# Minibinder mutations against a SiaC family protein

The target was a bacterial SiaC family regulatory phosphoprotein domain-containing protein: MENLVFNDLTIEVGEPVSGKIRLDWKGKSNDRQPRKILDPFFVTICDAAKEMQSAIEMHFEDLEYFNSSTITAIIQLIQDLRNKQVPLEIVYDQTMKWQKLSFDALKIFEKKQEGLLKISAIE

Starting minibinder: FDNIPLSDTLDNWTTLLKFAVVESGDPELRAAFDEARRTGSGRPLIRAYRILMGGRNPEYFDYLERQA

The predicted pose of the binder on its target:
């Protein structure tokens, strides 16, 4: 599976380890219409996760910034993965104020996902 | 808070709020969101954000109320 590289954003795709496909977000996601690029990429990752019977683990520790259009893409991914029964884990750095404020709010979706969504802070 | 642009944070929360009103079914969240839309007022919107946050980060919402 190929990494995503788009403008200032990189999403590095790790080889599956222990039943998880790891994604590391890096740089900045500041495009106004990121879903045109992100949605097809997420379909590819979801299809691979289903084929391998794996979870997806998204890491944001190295991401410097994302805009509201990007958070829309992430929310849509959360809903799509629930519908497809693919577990999603999100890991963020709570010492970064913007991540803490964004991902703490995103936790409101955990209870509707019946254990398929886990959002964990580090540090 | 000085290291985070205020408008970017609010845009993210507003986006999250729109989805959360539908997903949560929480009548208090819905009422605060509807009042904010109807009035254009910051106080009901900040109240909706507090509910969205589930009690987390209260100091930030105290800050927002002082700026309103």
């Amino acid at each position: 599976m190929e990494n995503l590289v788009f403008n200032d954003l990189t999403i590095e795709v790790g080889e599956p380890v222990s039943g998880k496909i790891r994604l590391d977000w890096k740089g900045k996601s500041n495009d106004r219409q990121p879903r045109k690029i992100l949605d097809p990429f997420f379909v590819t990752i979801c299809d691979a996760a289903k084929e391998m019977q794996s979870a997806i683990e998204m890491h944001f520790e190295d991401l410097e910034y994302f805009n509201s259009s990007t958070i829309t893409a992430i929310i849509q991914l959360i809903q799509d993965l629930r519908n497809k029964q693919v577990p999603l884990e999100i890991v963020y750095d709570q010492t970064m104020k913007w991540q803490k404020l964004s991902f703490d709010a995103l936790k409101i979706f955990e209870k509707k996902q019946e254990g398929l969504l886990k959002i964990s802070a580090i540090e | 808070f000085d290291n985070i642009p205020l408008s970017d944070t609010l845009d993210n929360w507003t986006t999250l709020l729109k989805f959360a009103v539908v997903e949560s079914g929480d009548p208090e969240l819905r009422a605060a969101f509807d009042e904010a839309r109807r009035t254009g007022s910051g106080r009901p919107l900040i109240r909706a954000y507090r509910i969205l946050m589930g009690g987390r980060n209260p100091e930030y919402f105290d800050y927002l109320e002082r700026q309103a």

All structures and binding outcomes below were predicted by computation, and none was measured.

## A20F

A20, in the binder's first helix, lay against target I108. A20F sent predicted binding down relative to the parent, the best design so far. No reliable binding mode emerged, possibly because the ring needed more room than the site offered.

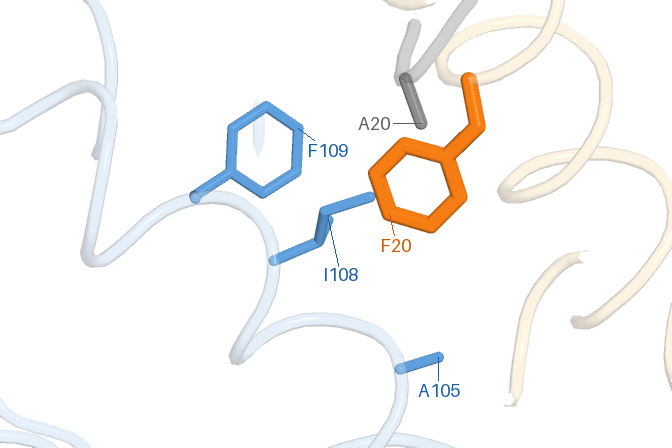
A20F near target A105, I108 and F109, with the old side chain gray, the new one orange and target residues blue. These views use one predicted model apiece and draw its polar contacts as dashes; the text goes by what most predictions agree on, which may be fewer bonds.

## M53S + R56E

M53 in binder helix 3 touched target D104 and A105, while loop residue R56 touched target D104 and the like-charged K107. Carrying both mutations, the modelled complex appeared about as stable as the parent, which was retained. S53 made no lasting contact, and E56 formed a salt bridge with target K100 but sat near the negative D104. Gains and losses may have cancelled.

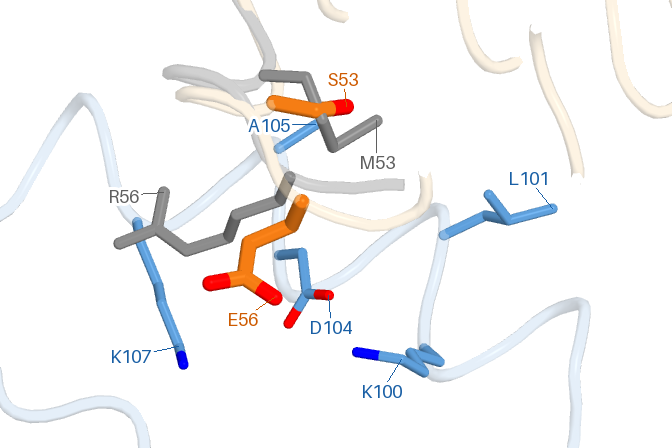
M53S + R56E beside target K100, L101, D104, A105 and K107.

## F1D + F61L

The binder's terminal F1 grazed target K97, and F61 in helix 4 had no persistent target contact. Introduced into the parent, the pair produced a large predicted gain in binding and was carried forward. D1 lay along target M96, K97 and W98, hydrogen-bonding to the backbone of the last two, while L61 stayed off the target. These contacts pointed to D1, although this mutant could not separate the two effects.

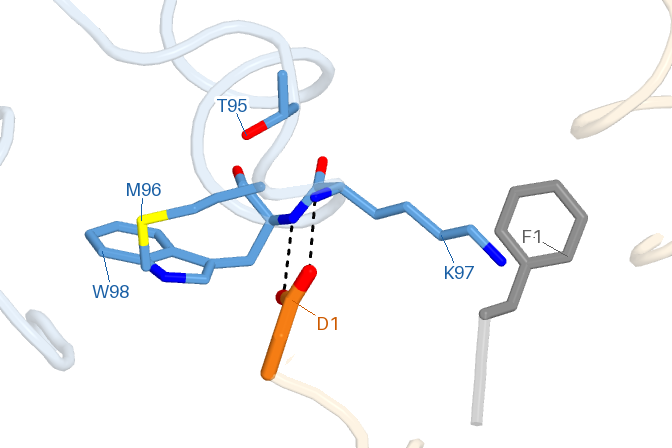
F1D by target T95 to W98, with the old binder superimposed on the new pose.

## D1F

This reversal removed the aspartate lying along target M96 to W98 and left binder L61 intact. With D1F in place, predicted binding fell sharply. F1 touched only target K97. The comparison isolated a contribution from D1, probably because a carboxylate can accept backbone hydrogen bonds that a phenyl ring cannot replace.

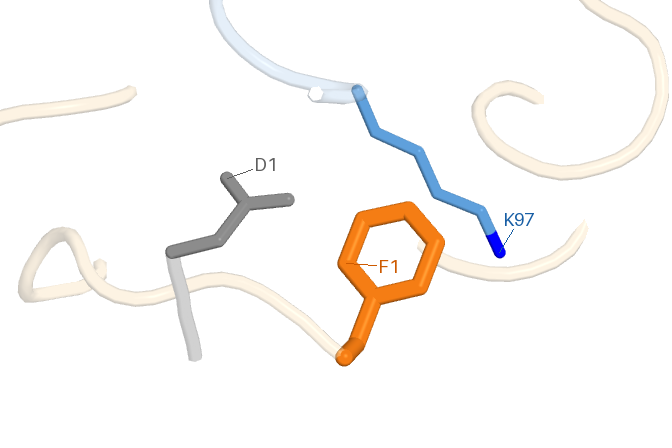
D1F by target K97, with the old binder superimposed on the new pose.

## R56H

Binder R56 rested on target D104, close to K107. Predicted binding after R56H was much weaker. H56 kept no regular contact, suggesting that the shorter, mostly neutral histidine could not engage the acidic D104.

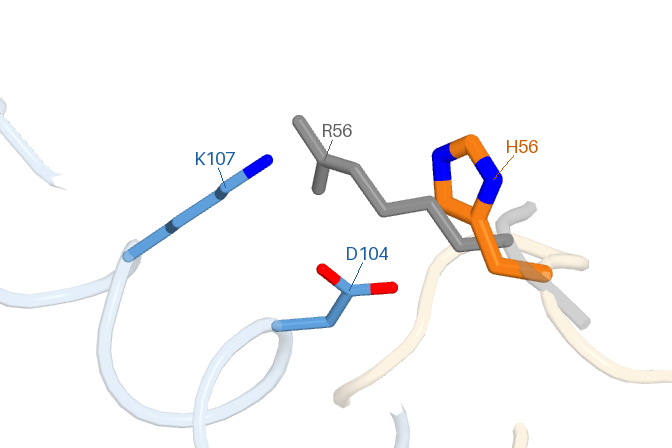
R56H near target D104 and K107.

## R56K

Lysine preserved the positive charge of the same arginine beside target D104. R56K appeared strongly detrimental to predicted binding. K56 also lost contact, so charge alone seemed insufficient, and arginine's reach and broad guanidinium group probably mattered. The glutamate tolerated in the earlier double mutant had found another partner, target K100.

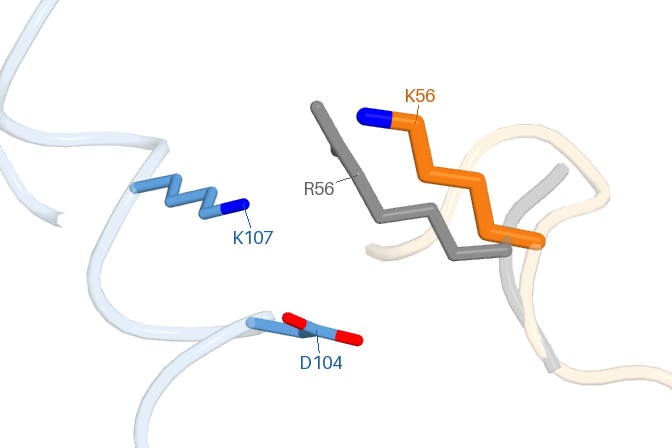
R56K near target D104 and K107.

## L16S

L16, in binder helix 1, nestled among target I71, A105 and L106. L16S sent predicted binding far down. S16 reached only A105, and the small polar side chain presumably left this hydrophobic patch poorly covered.

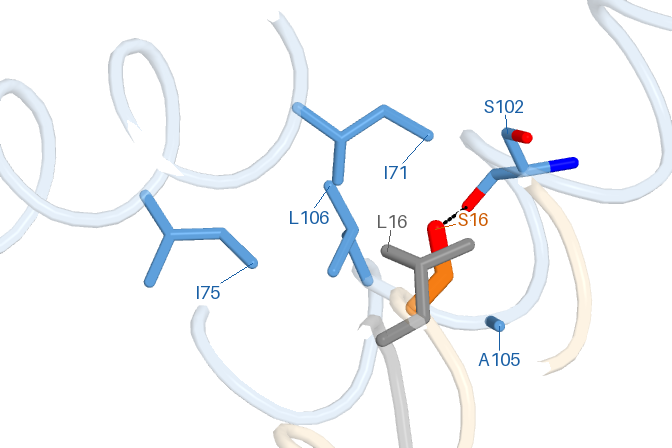
L16S among target I71, I75, S102, A105 and L106.

## D11V + L52Y

D11 in binder helix 1 brushed target S68, and L52 in helix 3 leaned on target A105 and I108. Carrying both mutations, the modelled complex appeared far less stable than the parent. The binder could not be placed with confidence. Crowding by tyrosine was plausible, but neither mutation was tested alone.

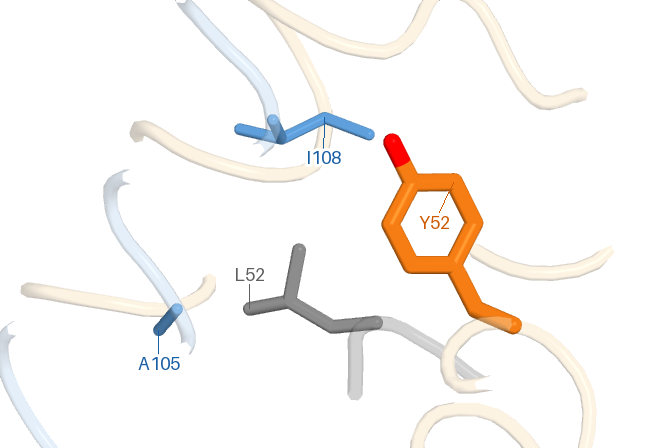
L52Y near target A105 and I108, with the mutant superimposed on the parent's pose.

## F19M

F19 in binder helix 1 covered target T72 and I75. Introduced into the parent, F19M produced a large loss in predicted binding. M19 kept only I75, suggesting that a flat ring spanned this stretch of target helix better than a flexible chain.

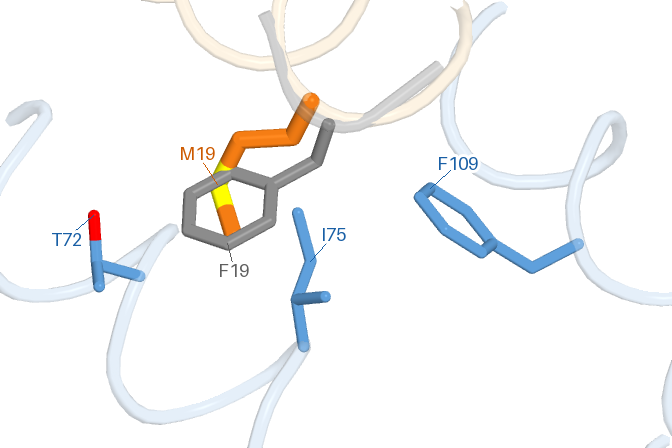
F19M beside target T72, I75 and F109.

## L52G

Glycine removed the binder side chain that met target A105 and I108. With L52G in place, computed binding fell steeply. G52 merely skimmed I108. Lost hydrophobic contact was a likely cause, and glycine may also have loosened helix 3.

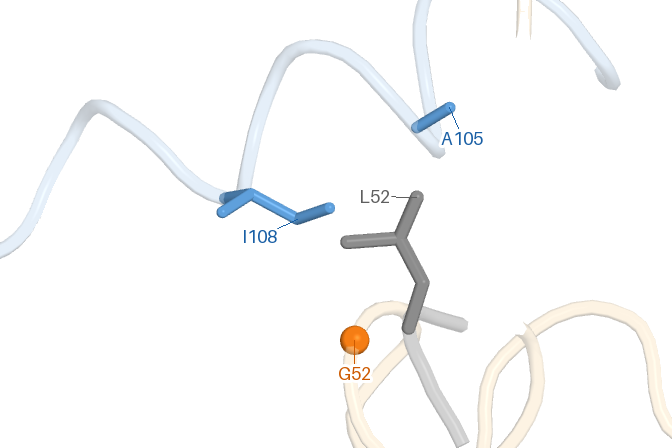
L52G near target A105 and I108.

## N12W + N57I

N12 in binder helix 1 hydrogen-bonded to the backbone of target F66 and S68 and touched N67 and I71. Binder loop residue N57 hydrogen-bonded to target D104 and touched K100 and L101. Predicted binding after the double mutation was much weaker. No dependable arrangement emerged. Removing both amides or adding tryptophan's bulk could have been responsible.

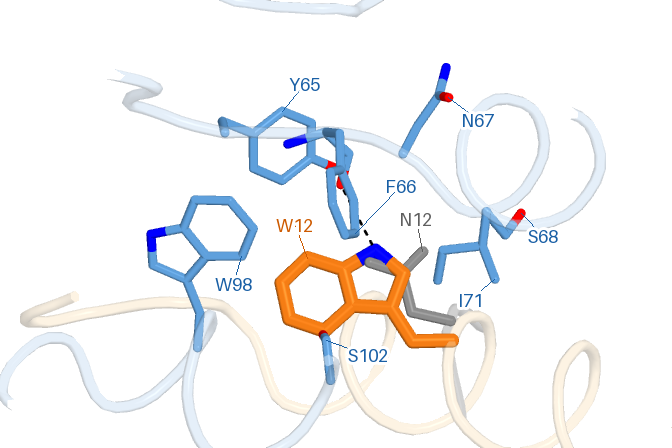
N12W among target Y65 to S68, I71, W98 and S102.

## L16V

Valine shortened the binder leucine seated against target I71, A105 and L106. L16V appeared detrimental to predicted binding. V16 retained those partners and added target I75 and F109, so its contacts did not explain the loss. Valine's lower helix propensity may have contributed, as may the contacts lost at binder D1.

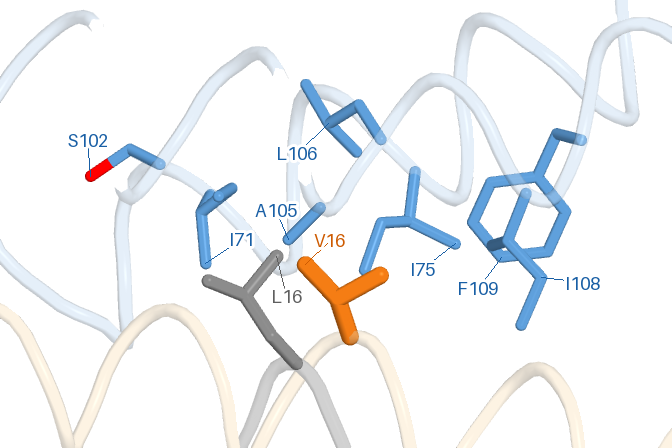
L16V among target I71, I75, S102, A105, L106, I108 and F109.

## M53N

Binder M53 lay across target D104 and A105. M53N sent predicted binding far down. N53 only grazed these residues and target L101, and binder D1 again lost contacts. Poorer packing was a possible cause. Serine had been tolerated here, but in an earlier parent and alongside R56E, which may have compensated.

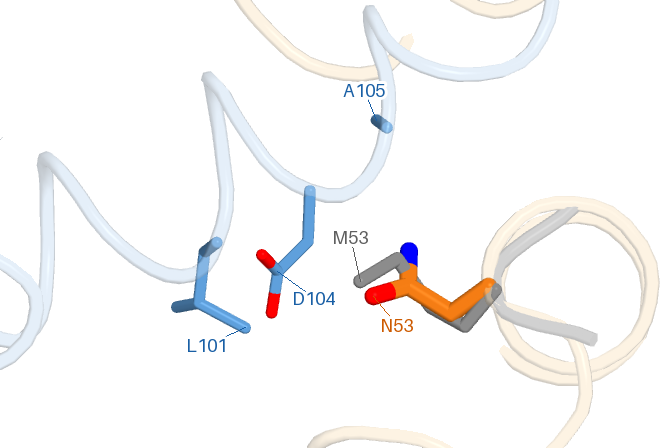
M53N near target L101, D104 and A105.

## L16Y

Tyrosine enlarged the binder side chain facing target I71, A105 and L106. Carrying L16Y, the modelled complex appeared less stable than the parent. Y16 kept those contacts and added a hydrogen bond to the backbone of target S102, leaving no obvious defect. Together with serine and valine, it suggested that the site rewarded hydrophobic bulk, particularly in leucine's shape.

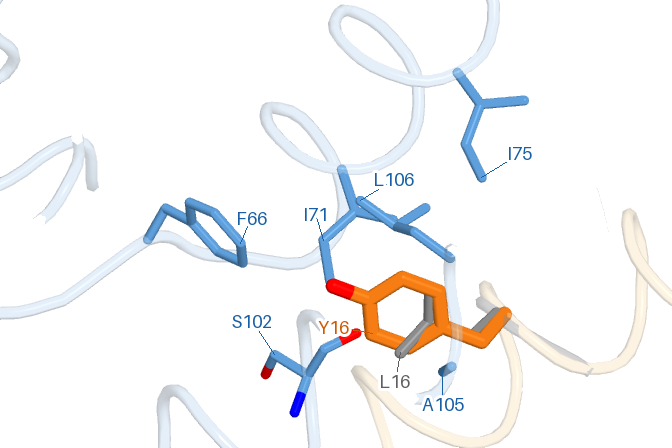
L16Y among target F66, I71, I75, S102, A105 and L106.

## P58A

P58, at the start of binder helix 4, had no sustained contact with the target. Introduced into the parent, P58A produced a predicted gain in binding and was kept. A58 made no such contact either, so the effect was probably indirect, perhaps through the neighbouring loop. Binder D8 gained a hydrogen bond to target Y65, and binder Y49 shifted its packing from target A105 to L101. Binder D1 lost some contacts here too, so such losses did not always signal a poorer design.

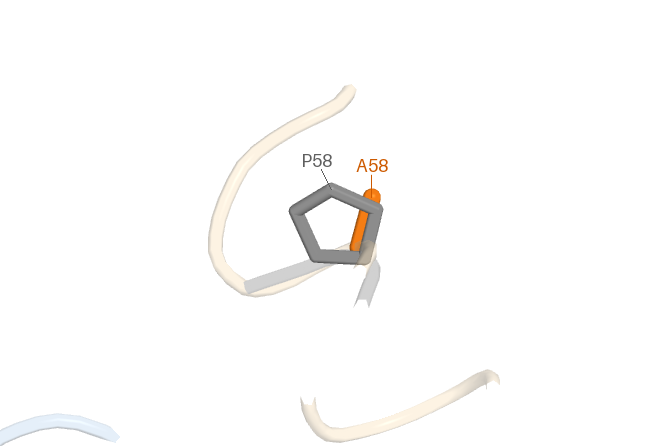
P58A, with no target residue close enough to be drawn.

## W13M

W13 in binder helix 1 pressed against target L101. With W13M in place, predicted binding rose, and the mutant became the parent. M13 maintained the contact, and binder L61 now reached target L101 as well. The slimmer methionine may have let the binder close around that leucine.

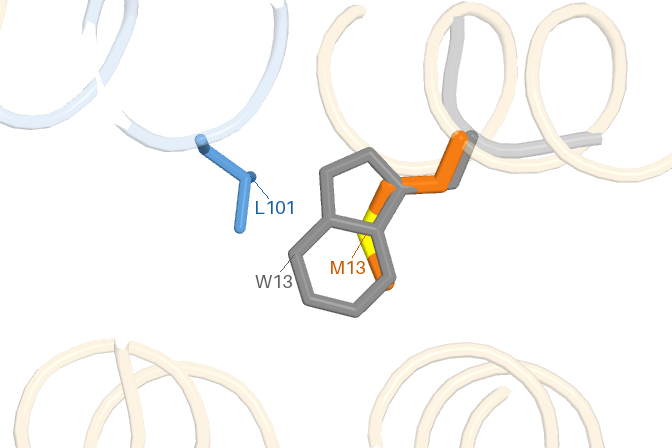
W13M beside target L101.

## D8Y + T15V

In binder helix 1, D8 hydrogen-bonded to target Y65 and T15 touched target I71. Predicted binding after both mutations was about the same, and the parent was retained. Y8 met Y65 without the hydrogen bond, while V15 touched target S68 as well as I71. Added nonpolar contact may have offset the lost bond.

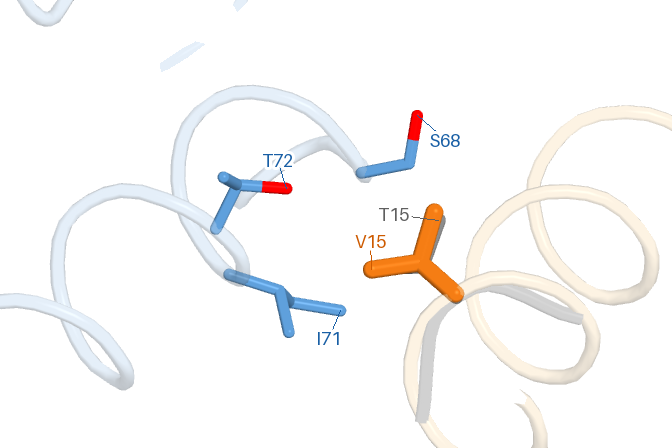
T15V near target S68, I71 and T72.

## N12F

Phenylalanine replaced the binder amide that hydrogen-bonded to the backbone of target F66 and S68. N12F appeared strongly detrimental to predicted binding. The ring touched target F66 to S68, I71, W98 and S102, but those hydrogen bonds vanished, and binder D8 lost target Y65. Broader contact apparently could not replace specific polar pairing, consistent with the mutant containing N12W.

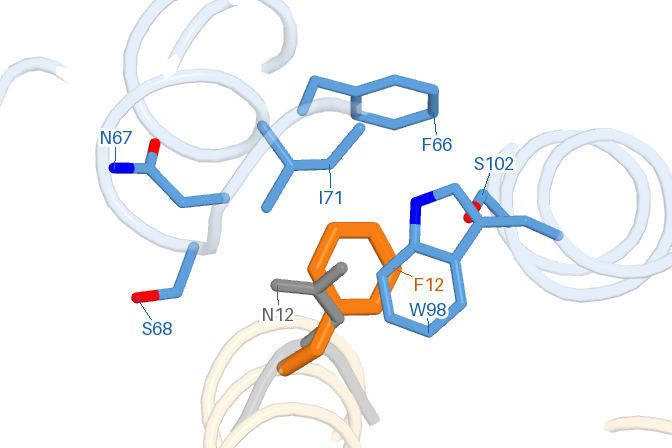
N12F among target F66, N67, S68, I71, W98 and S102.

## The resulting design and the target's preferences

The best design carried F1D + W13M + P58A + F61L and was predicted to bind far better than the start: DDNIPLSDTLDNMTTLLKFAVVESGDPELRAAFDEARRTGSGRPLIRAYRILMGGRNAEYLDYLERQA

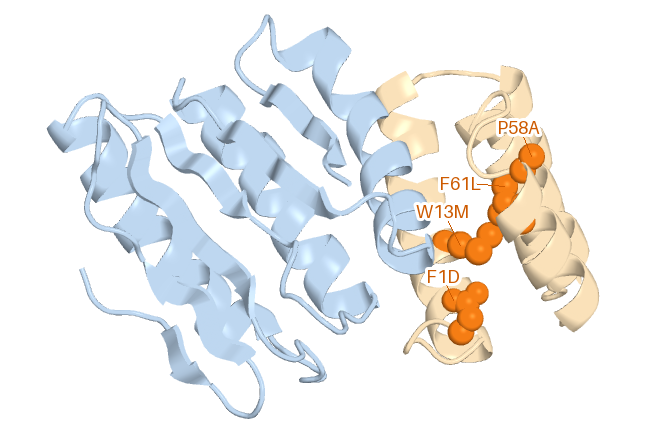
The final complex, with the target pale blue, the binder pale orange and side chains that differ from the start as orange spheres.

The predictions favored a closely fitted hydrophobic centre: binder L16 against target I71, A105 and L106, an aromatic F19 across target T72 and I75, and binder L52 and M53 over target A105. Methionine suited binder position 13, facing target L101, better than tryptophan, and alanine outperformed proline at position 58, outside the contact surface.

Around that centre, they favored specific polar side chains on the binder: aspartate at position 1, asparagine at 12 for the backbone of target F66 and S68, and arginine over lysine or histidine at 56, beside target D104. Binder N57 hydrogen-bonded to target D104 and binder E23 formed a salt bridge with target R82, though neither role was tested separately.

The predictions disfavored shrinking the central hydrophobic side chains, placing aromatic rings at binder positions 12, 16 or 20, and giving up hydrogen bonds to the target backbone in exchange for bulk.